Researcher: The target is a DUF4189 domain-containing protein from an unclassified Shimia, possibly just one domain of it.

Target sequence: MRFIKPMLGLILLVQASASRAGDCGYEACWGAVAIGPNGAWGYSHSQQSESEARLSVRSACEDDCNVIETFYNACGVLAEASNGGWGFGTADTTARAAETALEYCDGYGSNCEVRVWVCSK

Starting antibody Fv, with heavy (HC) and light (LC) chains each numbered sequentially: VH: QVQLQESGPGLVKPSETLSLTCSISGVSISGYAWSWIRQSPGKGLEWIGYIRPGGYTEYNPSLKSRLTISVDTSKNQFSLKITSVTAADTAVYYCASYGGTLFFSLAYWGQGTPVTVSS VL: EIVLTQSPATLSVSPGGRASLSCRASQSASYFLSWYQQKPGQAPRLVIYGSSNRATDISPRFSGSRSGTDFNLTISRMQSGDFAVYFCQQLEDDIITFGQGTKLEIK

The predicted pose of the binder on its target:
Amino acid sequence: MRFIKPMLGLILLVQASASRAGDCGYEACWGAVAIGPNGAWGYSHSQQSESEARLSVRSACEDDCNVIETFYNACGVLAEASNGGWGFGTADTTARAAETALEYCDGYGSNCEVRVWVCSK
Amino acid sequence: QVQLQESGPGLVKPSETLSLTCSISGVSISGYAWSWIRQSPGKGLEWIGYIRPGGYTEYNPSLKSRLTISVDTSKNQFSLKITSVTAADTAVYYCASYGGTLFFSLAYWGQGTPVTVSS
Amino acid sequence: EIVLTQSPATLSVSPGGRASLSCRASQSASYFLSWYQQKPGQAPRLVIYGSSNRATDISPRFSGSRSGTDFNLTISRMQSGDFAVYFCQQLEDDIITFGQGTKLEIK
């Protein structure tokens, strides 16, 4: 097996640090959003841990997603450009998360649109 | 092609529960977010709320205490209940969908069903 | 909560003319504004989403724009099927709101 670089995607910054304890019954209500080639997408919410949210969204995508972002006690949005560039945003509301996602996406492509979103609070 | 059809009683007595169902064809309910909207002559269009499969909901705050929106995946249907109705709940009720990737834009609409609240 | 105020309430335009409809948000608003067309006895139909993107099968004669909290729908070369009521719709704080409507009628 050949190891090149361990990083496959842009794992920039961790999830929203401004999140409060969630309404889903856990101290941290983990969610995830994901997109992939050929129009694949998925989401998960109200999970007890980041790893459970990530596993749930991989299952929802049938392993066809190559971009997965997690967050807790917040809303998360993935936007995608026509050339396959993308942006992720997280915030207290879906509208603010979407603005952030579209702003980042616009840095990598054109015709950016929201592909998937979820709130986990 | 996605088609939505509202159904339910056209007449409801004051203080009772309004109950409507939206039947969906052409797409699985699991892939979309689903919304209820109503329209009255004096108030125009009013968003009621939405639901995704898995139970994630948002409700219009002015109606939230009286609302329930739920999904029946096996029938490819979602429903609306409004308790303790008054004449102010008289409207044409629409179900609608966000078209998957169209963010909070209601791309698909049912034909609408009129509901009158009267004694 | 955002209030969407549409103006004018009624707009009269000759066939072949140009209509400009306004929607103003009462406070700082997200860019996620949609326009719907509604004819008598029919459900609303999505025309514009994301302030300026045409919905599927919508003629290029329809265009949307934003300047701050002001949003406009422009219809060029008005055809008989364009005379209807138009509503704007906004998302803010996970709440969906509609404007009160502008009736576009034949002059």

Modeller: All structures and binding outcomes here are computed, and none has been tested by experiment.

Researcher: What does LC D94L do, in CDR-L3?

Modeller: Predicted binding is greatly reduced. LC Asp94 hydrogen-bonds to both the side chain and backbone of the target's helical Thr94. Leucine's side chain can make neither bond, which may explain why the variant has no reliable pose.

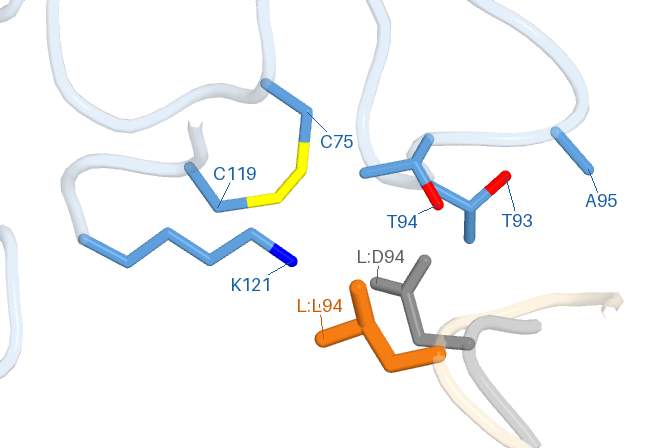
LC D94L is overlaid on the earlier pose near target Thr94 and Lys121, with the old side chain gray, the new one orange and target residues blue. These views use one predicted model apiece and draw its polar contacts as dashes; the text follows the consensus of the predictions, so the two can differ.

Researcher: And LC F32Y, in CDR-L1?

Modeller: It gives a large predicted loss. LC Phe32 lies against Ala95, Ala98, Glu99 and Leu102 on the target helix. With tyrosine the pose is uncertain, so I can only infer that this mostly nonpolar patch accommodates the extra hydroxyl poorly.

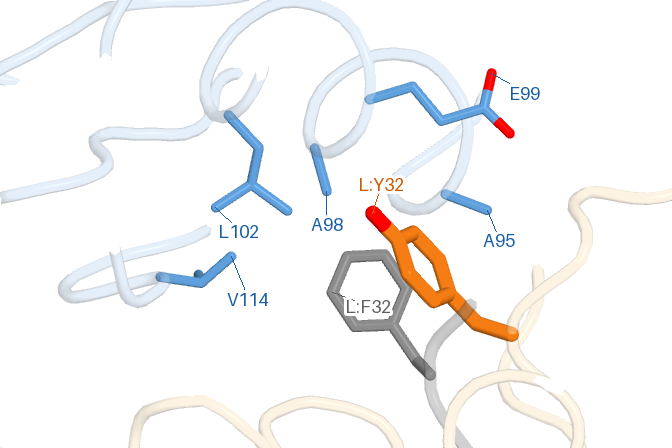
LC F32Y is shown with target Ala95, Ala98, Glu99 and Leu102.

Researcher: What about HC F104N, in CDR-H3?

Modeller: The calculation disfavors it. HC Phe104 rests on Trp117, a target strand residue. A small polar amide probably cannot replace that aromatic contact, though no dependable pose emerges to confirm this.

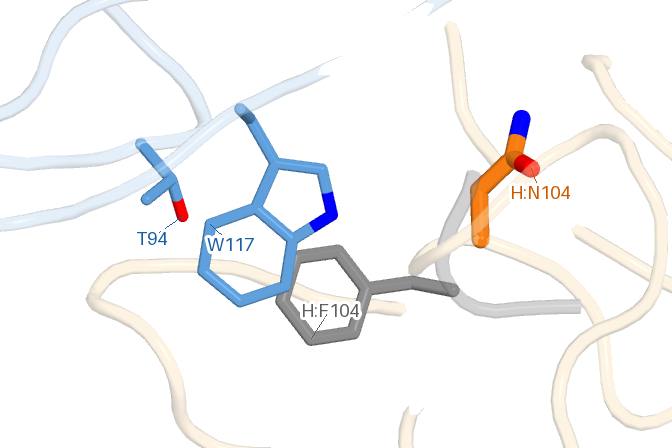
HC F104N is overlaid on the earlier pose beside target Thr94 and Trp117.

Researcher: How does HC R52M fare, in CDR-H2?

Modeller: Predicted binding is greatly improved, and this becomes the template, the best design so far. Methionine keeps arginine's packing against target Tyr43 and Trp117 but gives up its hydrogen bond to the Trp117 backbone. HC Ala33 now contacts Trp117, HC Tyr50 hydrogen-bonds to it, and the HC Tyr56 backbone bonds to Tyr43. A flexible, uncharged side chain seems to let its neighbors settle against these aromatics.

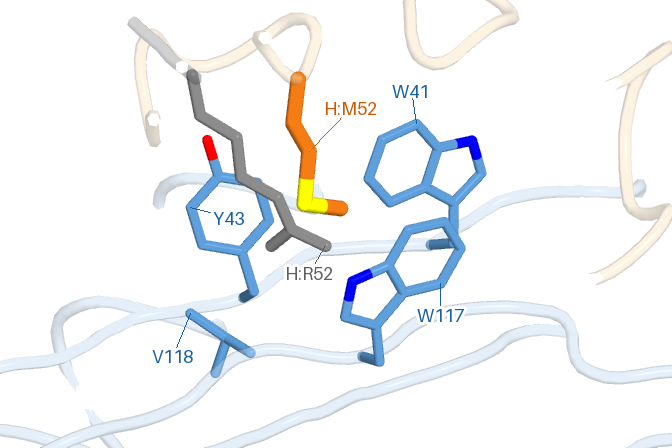
HC R52M is shown with target Tyr43 and Trp117.

Researcher: What happens with HC G54N, in the same loop?

Modeller: It is strongly disfavored by the calculation. Asparagine packs against target Tyr43, which glycine only grazes. However, the HC Tyr50 and HC Tyr56 hydrogen bonds just gained disappear, as does the contact of HC Pro53 with target Trp41. The loop may need glycine's small size or backbone freedom.

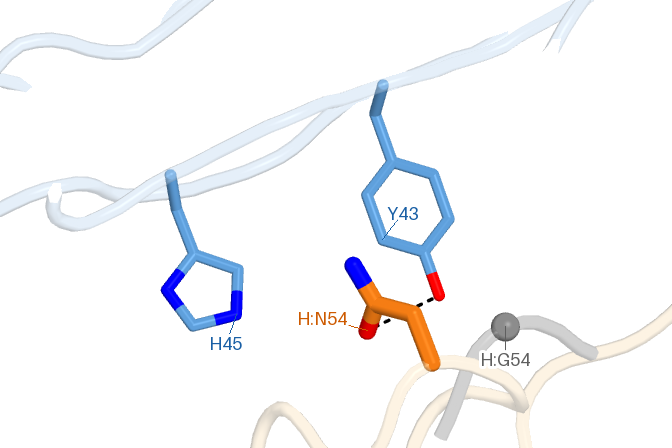
HC G54N is shown with target Tyr43 and His45.

Researcher: And HC F103D + LC A29V?

Modeller: Predicted binding is reduced. HC Phe103 covers target Thr94, Ala98, Val114 and Trp117, whereas aspartate only brushes Glu113 and Val114. LC position 29 stays marginal, trading a faint contact with target Arg96 for one with Ala95. The pose shifts, and hydrogen bonds to target Glu113 and Glu99 go. A charge on this nonpolar patch is a plausible cause, but the edits are not separated.

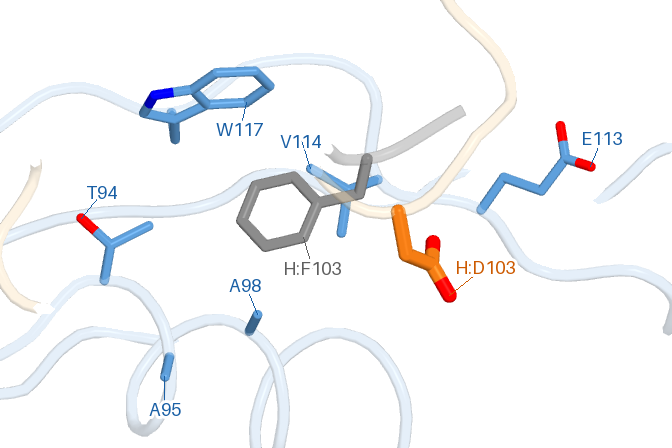
HC F103D is shown with target Ala98, Glu113, Val114 and Trp117.

Researcher: What about HC G54Y+F103W?

Modeller: Together they bring a large predicted loss. HC Tyr54 reaches target Trp41 and Tyr43, while HC Trp103 leaves phenylalanine's contacts for Leu102. The LC Tyr31 backbone bond to target Glu99 and the LC Glu92 salt bridge to Arg96 both break. Added bulk may unseat the binder, though either edit could be responsible.

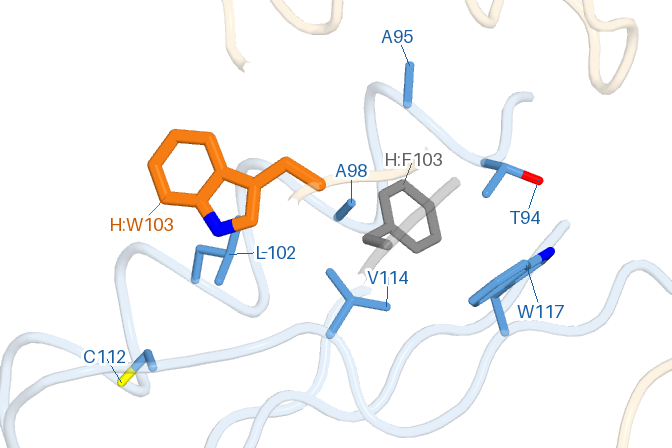
HC F103W is shown with target Ala98, Leu102, Val114 and Trp117.

Researcher: What does HC Y98L do, in CDR-H3?

Modeller: It yields a large predicted gain and joins the template. Tyrosine packs against target Trp117, which leucine hardly reaches, but the loop's contacts reorganize. HC Phe104 gains target Ala98 and Val114, HC Phe103 exchanges Thr94 and Ala98 for Leu102, and HC Thr101 loses a hydrogen bond to Glu113. The smaller residue may give HC Phe104 room to fit between helix and strand.

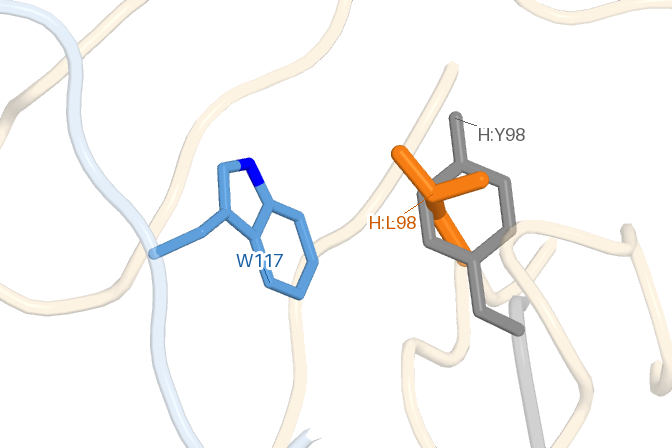
HC Y98L is shown beside target Trp117.

Researcher: And LC L91A, in CDR-L3?

Modeller: Predicted binding is reduced. LC Leu91 now leans on target Thr94, while alanine just skims Ala95. HC Phe104 also loses target Val114, and LC Asp94 loses a salt bridge to Lys121. Leucine's shape probably supports the surrounding contacts.

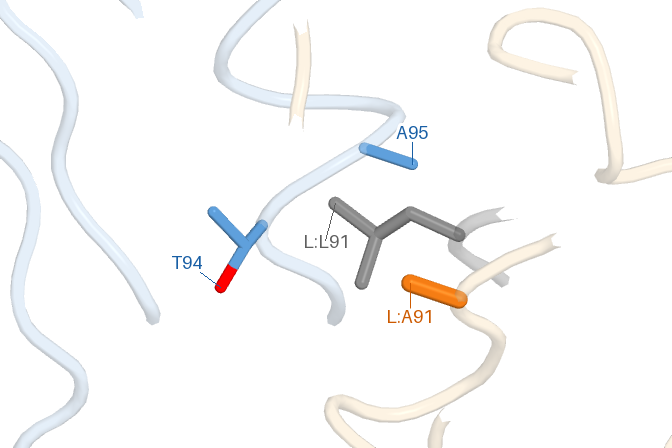
LC L91A is shown with target Thr94 and Ala95.

Researcher: How does HC Y50M+T101I compare?

Modeller: The calculation disfavors the pair. HC Tyr50 packs against and hydrogen-bonds to target Trp117, but methionine makes no lasting contact. HC Ile101 keeps threonine's backbone bond to target Val114 while losing its packing on Glu113. The pose shifts, taking HC Met52 off target Tyr43. Losing the tyrosine could explain this, but neither edit is tested alone.

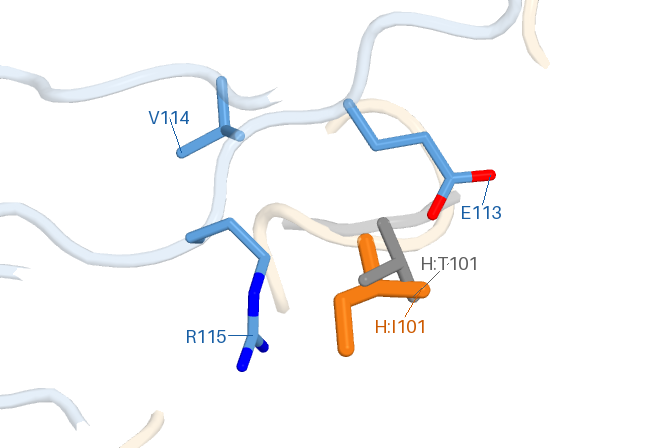
HC T101I is shown with target Glu113 and Val114.

Researcher: What about HC P53M, in CDR-H2?

Modeller: Predicted binding is unchanged, so the template keeps proline. Methionine loses proline's contact with target Trp41 but retains the backbone hydrogen bond to Tyr43, suggesting that the backbone matters more here.

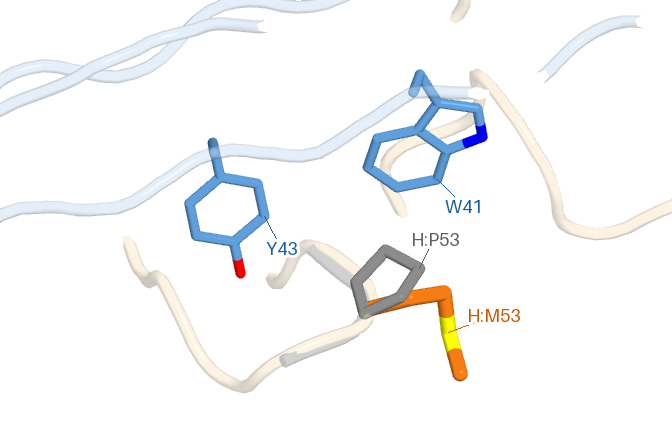
HC P53M is shown with target Trp41 and Tyr43.

Researcher: And HC M52E?

Modeller: The predicted loss is large. Glutamate still contacts target Trp117 and adds packing and a hydrogen bond to the Cys119 backbone, but it leaves Tyr43. LC Tyr31 also comes off target Glu99. Since methionine outperforms both arginine and glutamate, this aromatic site appears to prefer an uncharged partner.

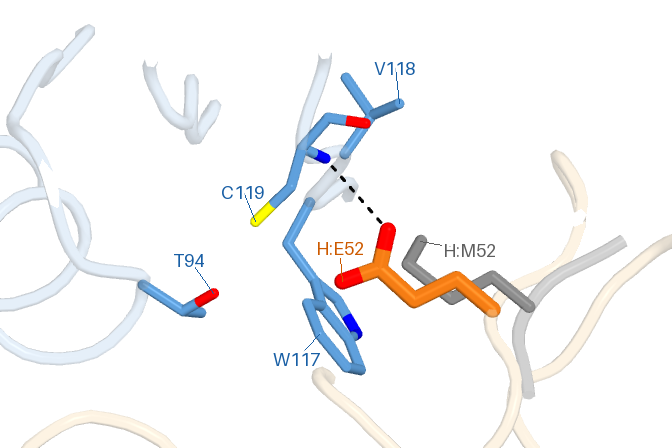
HC M52E is shown near target Trp117 and Cys119, with the old binder overlaid on the new pose.

Researcher: What comes of HC T101S+L106F, both in CDR-H3?

Modeller: Predicted binding is improved, and both edits enter the template. Serine stays against target Glu113 without threonine's backbone bond to Val114, and HC Phe103 loses target Leu102. HC position 106 has no steady target contact as either leucine or phenylalanine. These contacts do not explain the gain, and neither edit can be credited alone.

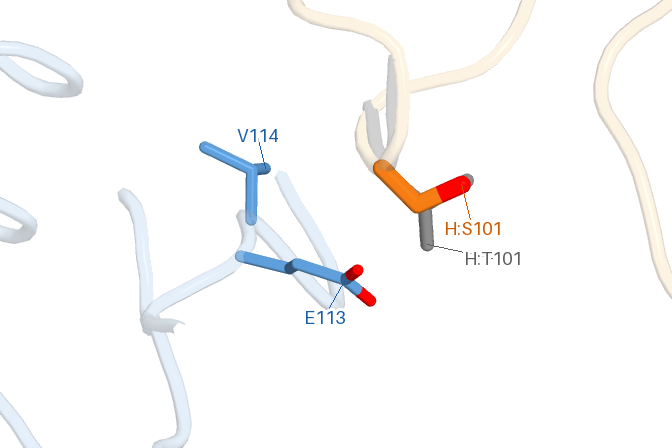
HC T101S is shown with target Glu113 and Val114.

Researcher: How about HC P53I?

Modeller: The calculation has no clear preference, and proline stays. Like methionine, isoleucine drops the contact with target Trp41 and preserves the backbone bond to Tyr43.

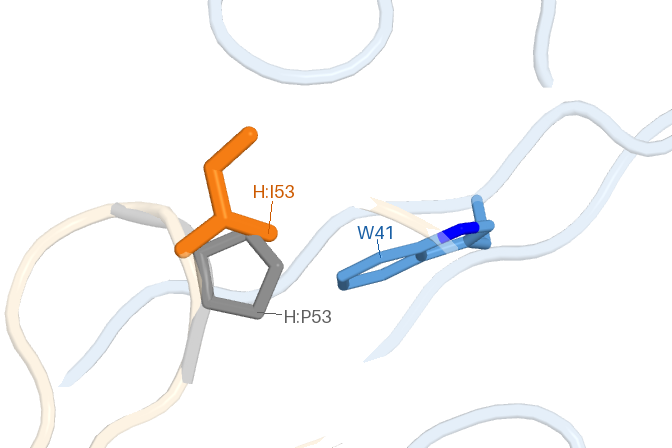
HC P53I is shown beside target Trp41.

Researcher: What does HC G100D do, in CDR-H3?

Modeller: It produces a predicted loss. Aspartate presses against target Val114 and Trp117, which glycine only skims, and HC Leu98 and LC Leu91 gain contacts too. Burying a carboxylate against nonpolar residues, or restricting the loop, may cost more than that packing returns.

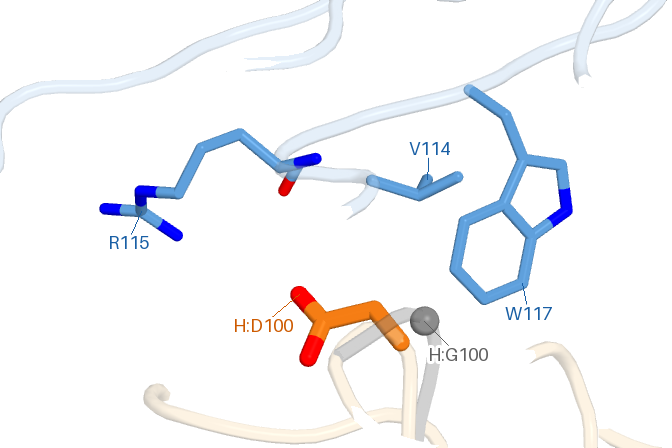
HC G100D is shown with target Val114 and Trp117.

Researcher: And HC G31Q+S101E?

Modeller: Predicted binding is essentially unchanged, so neither is kept. In CDR-H1, glutamine lightly touches target Trp41, where glycine has no steady contact. HC Glu101 packs against target Glu113, as serine does, and restores the backbone bond to Val114. The neighboring negative charges might offset that bond, though the two edits could also mask each other.

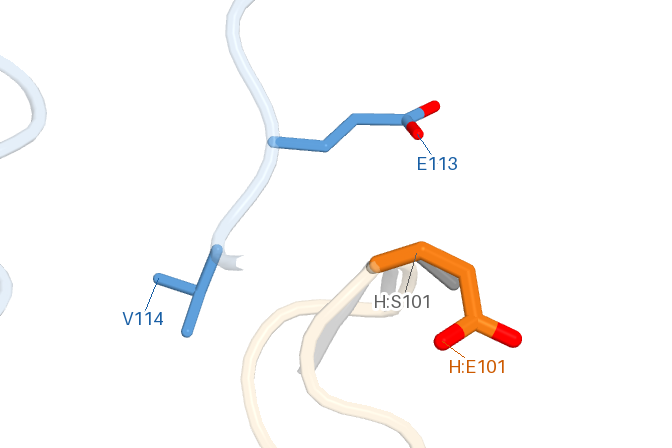
HC S101E is shown with target Glu113 and Val114.

Researcher: What about HC G100Y + LC L91Y?

Modeller: This is strongly disfavored by the calculation. HC Tyr100 packs against target Trp41 and Trp117, well beyond glycine's light touch, and LC Tyr91 keeps leucine's contact with Thr94. The contacts offer no clear explanation, though crowding at either position is possible.

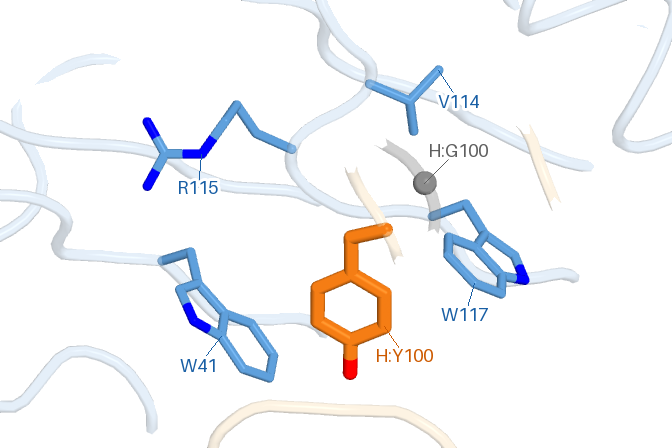
HC G100Y is shown with target Trp41, Val114 and Trp117.

Researcher: Which design is best overall?

Modeller: The template carrying HC R52M+Y98L+T101S+L106F. Its predicted binding is greatly improved over the start, and its modelled interface is confident.

Its sequence is: VH: QVQLQESGPGLVKPSETLSLTCSISGVSISGYAWSWIRQSPGKGLEWIGYIMPGGYTEYNPSLKSRLTISVDTSKNQFSLKITSVTAADTAVYYCASLGGSLFFSFAYWGQGTPVTVSS VL: EIVLTQSPATLSVSPGGRASLSCRASQSASYFLSWYQQKPGQAPRLVIYGSSNRATDISPRFSGSRSGTDFNLTISRMQSGDFAVYFCQQLEDDIITFGQGTKLEIK

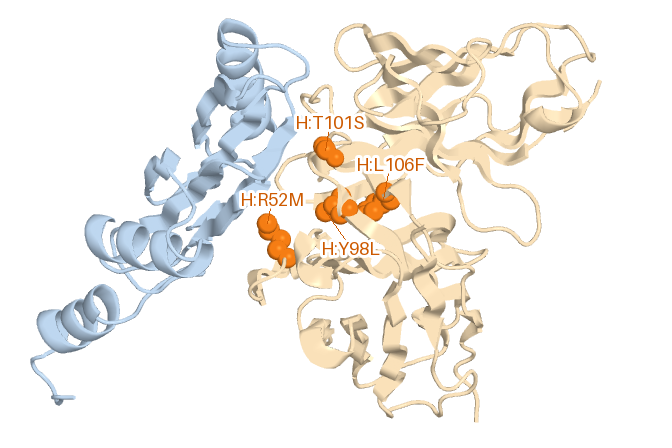
The whole final complex is shown with the target pale blue, the binder pale orange and the side chains that differ from the start as orange spheres.

Researcher: So what does this target want from a binder?

Modeller: The predictions favor aromatic and uncharged side chains around target Trp117 and Tyr43. HC Ala33, Tyr50, Met52 and Phe104 surround Trp117, with HC Phe104 also reaching the helix. The backbone of HC Pro53, Gly55 and Tyr56 hydrogen-bonds to target Tyr43, and HC Tyr56 extends to His45, Val118 and Cys119. Leucine is favored over tyrosine at HC position 98, apparently leaving room for its neighbors.

On the target helix, they favor phenylalanine at LC position 32, leucine at LC position 91, and aspartate at LC position 94, which bonds to target Thr94 and pairs with Lys121.

HC position 53 tolerates other nonpolar residues, but the predictions favor keeping glycine at HC positions 54 and 100. They disfavor charge at HC position 52, a small polar residue at HC position 104 and an added hydroxyl at LC position 32. Extra contact at one residue is no guarantee of a predicted gain, especially when its neighbors lose theirs.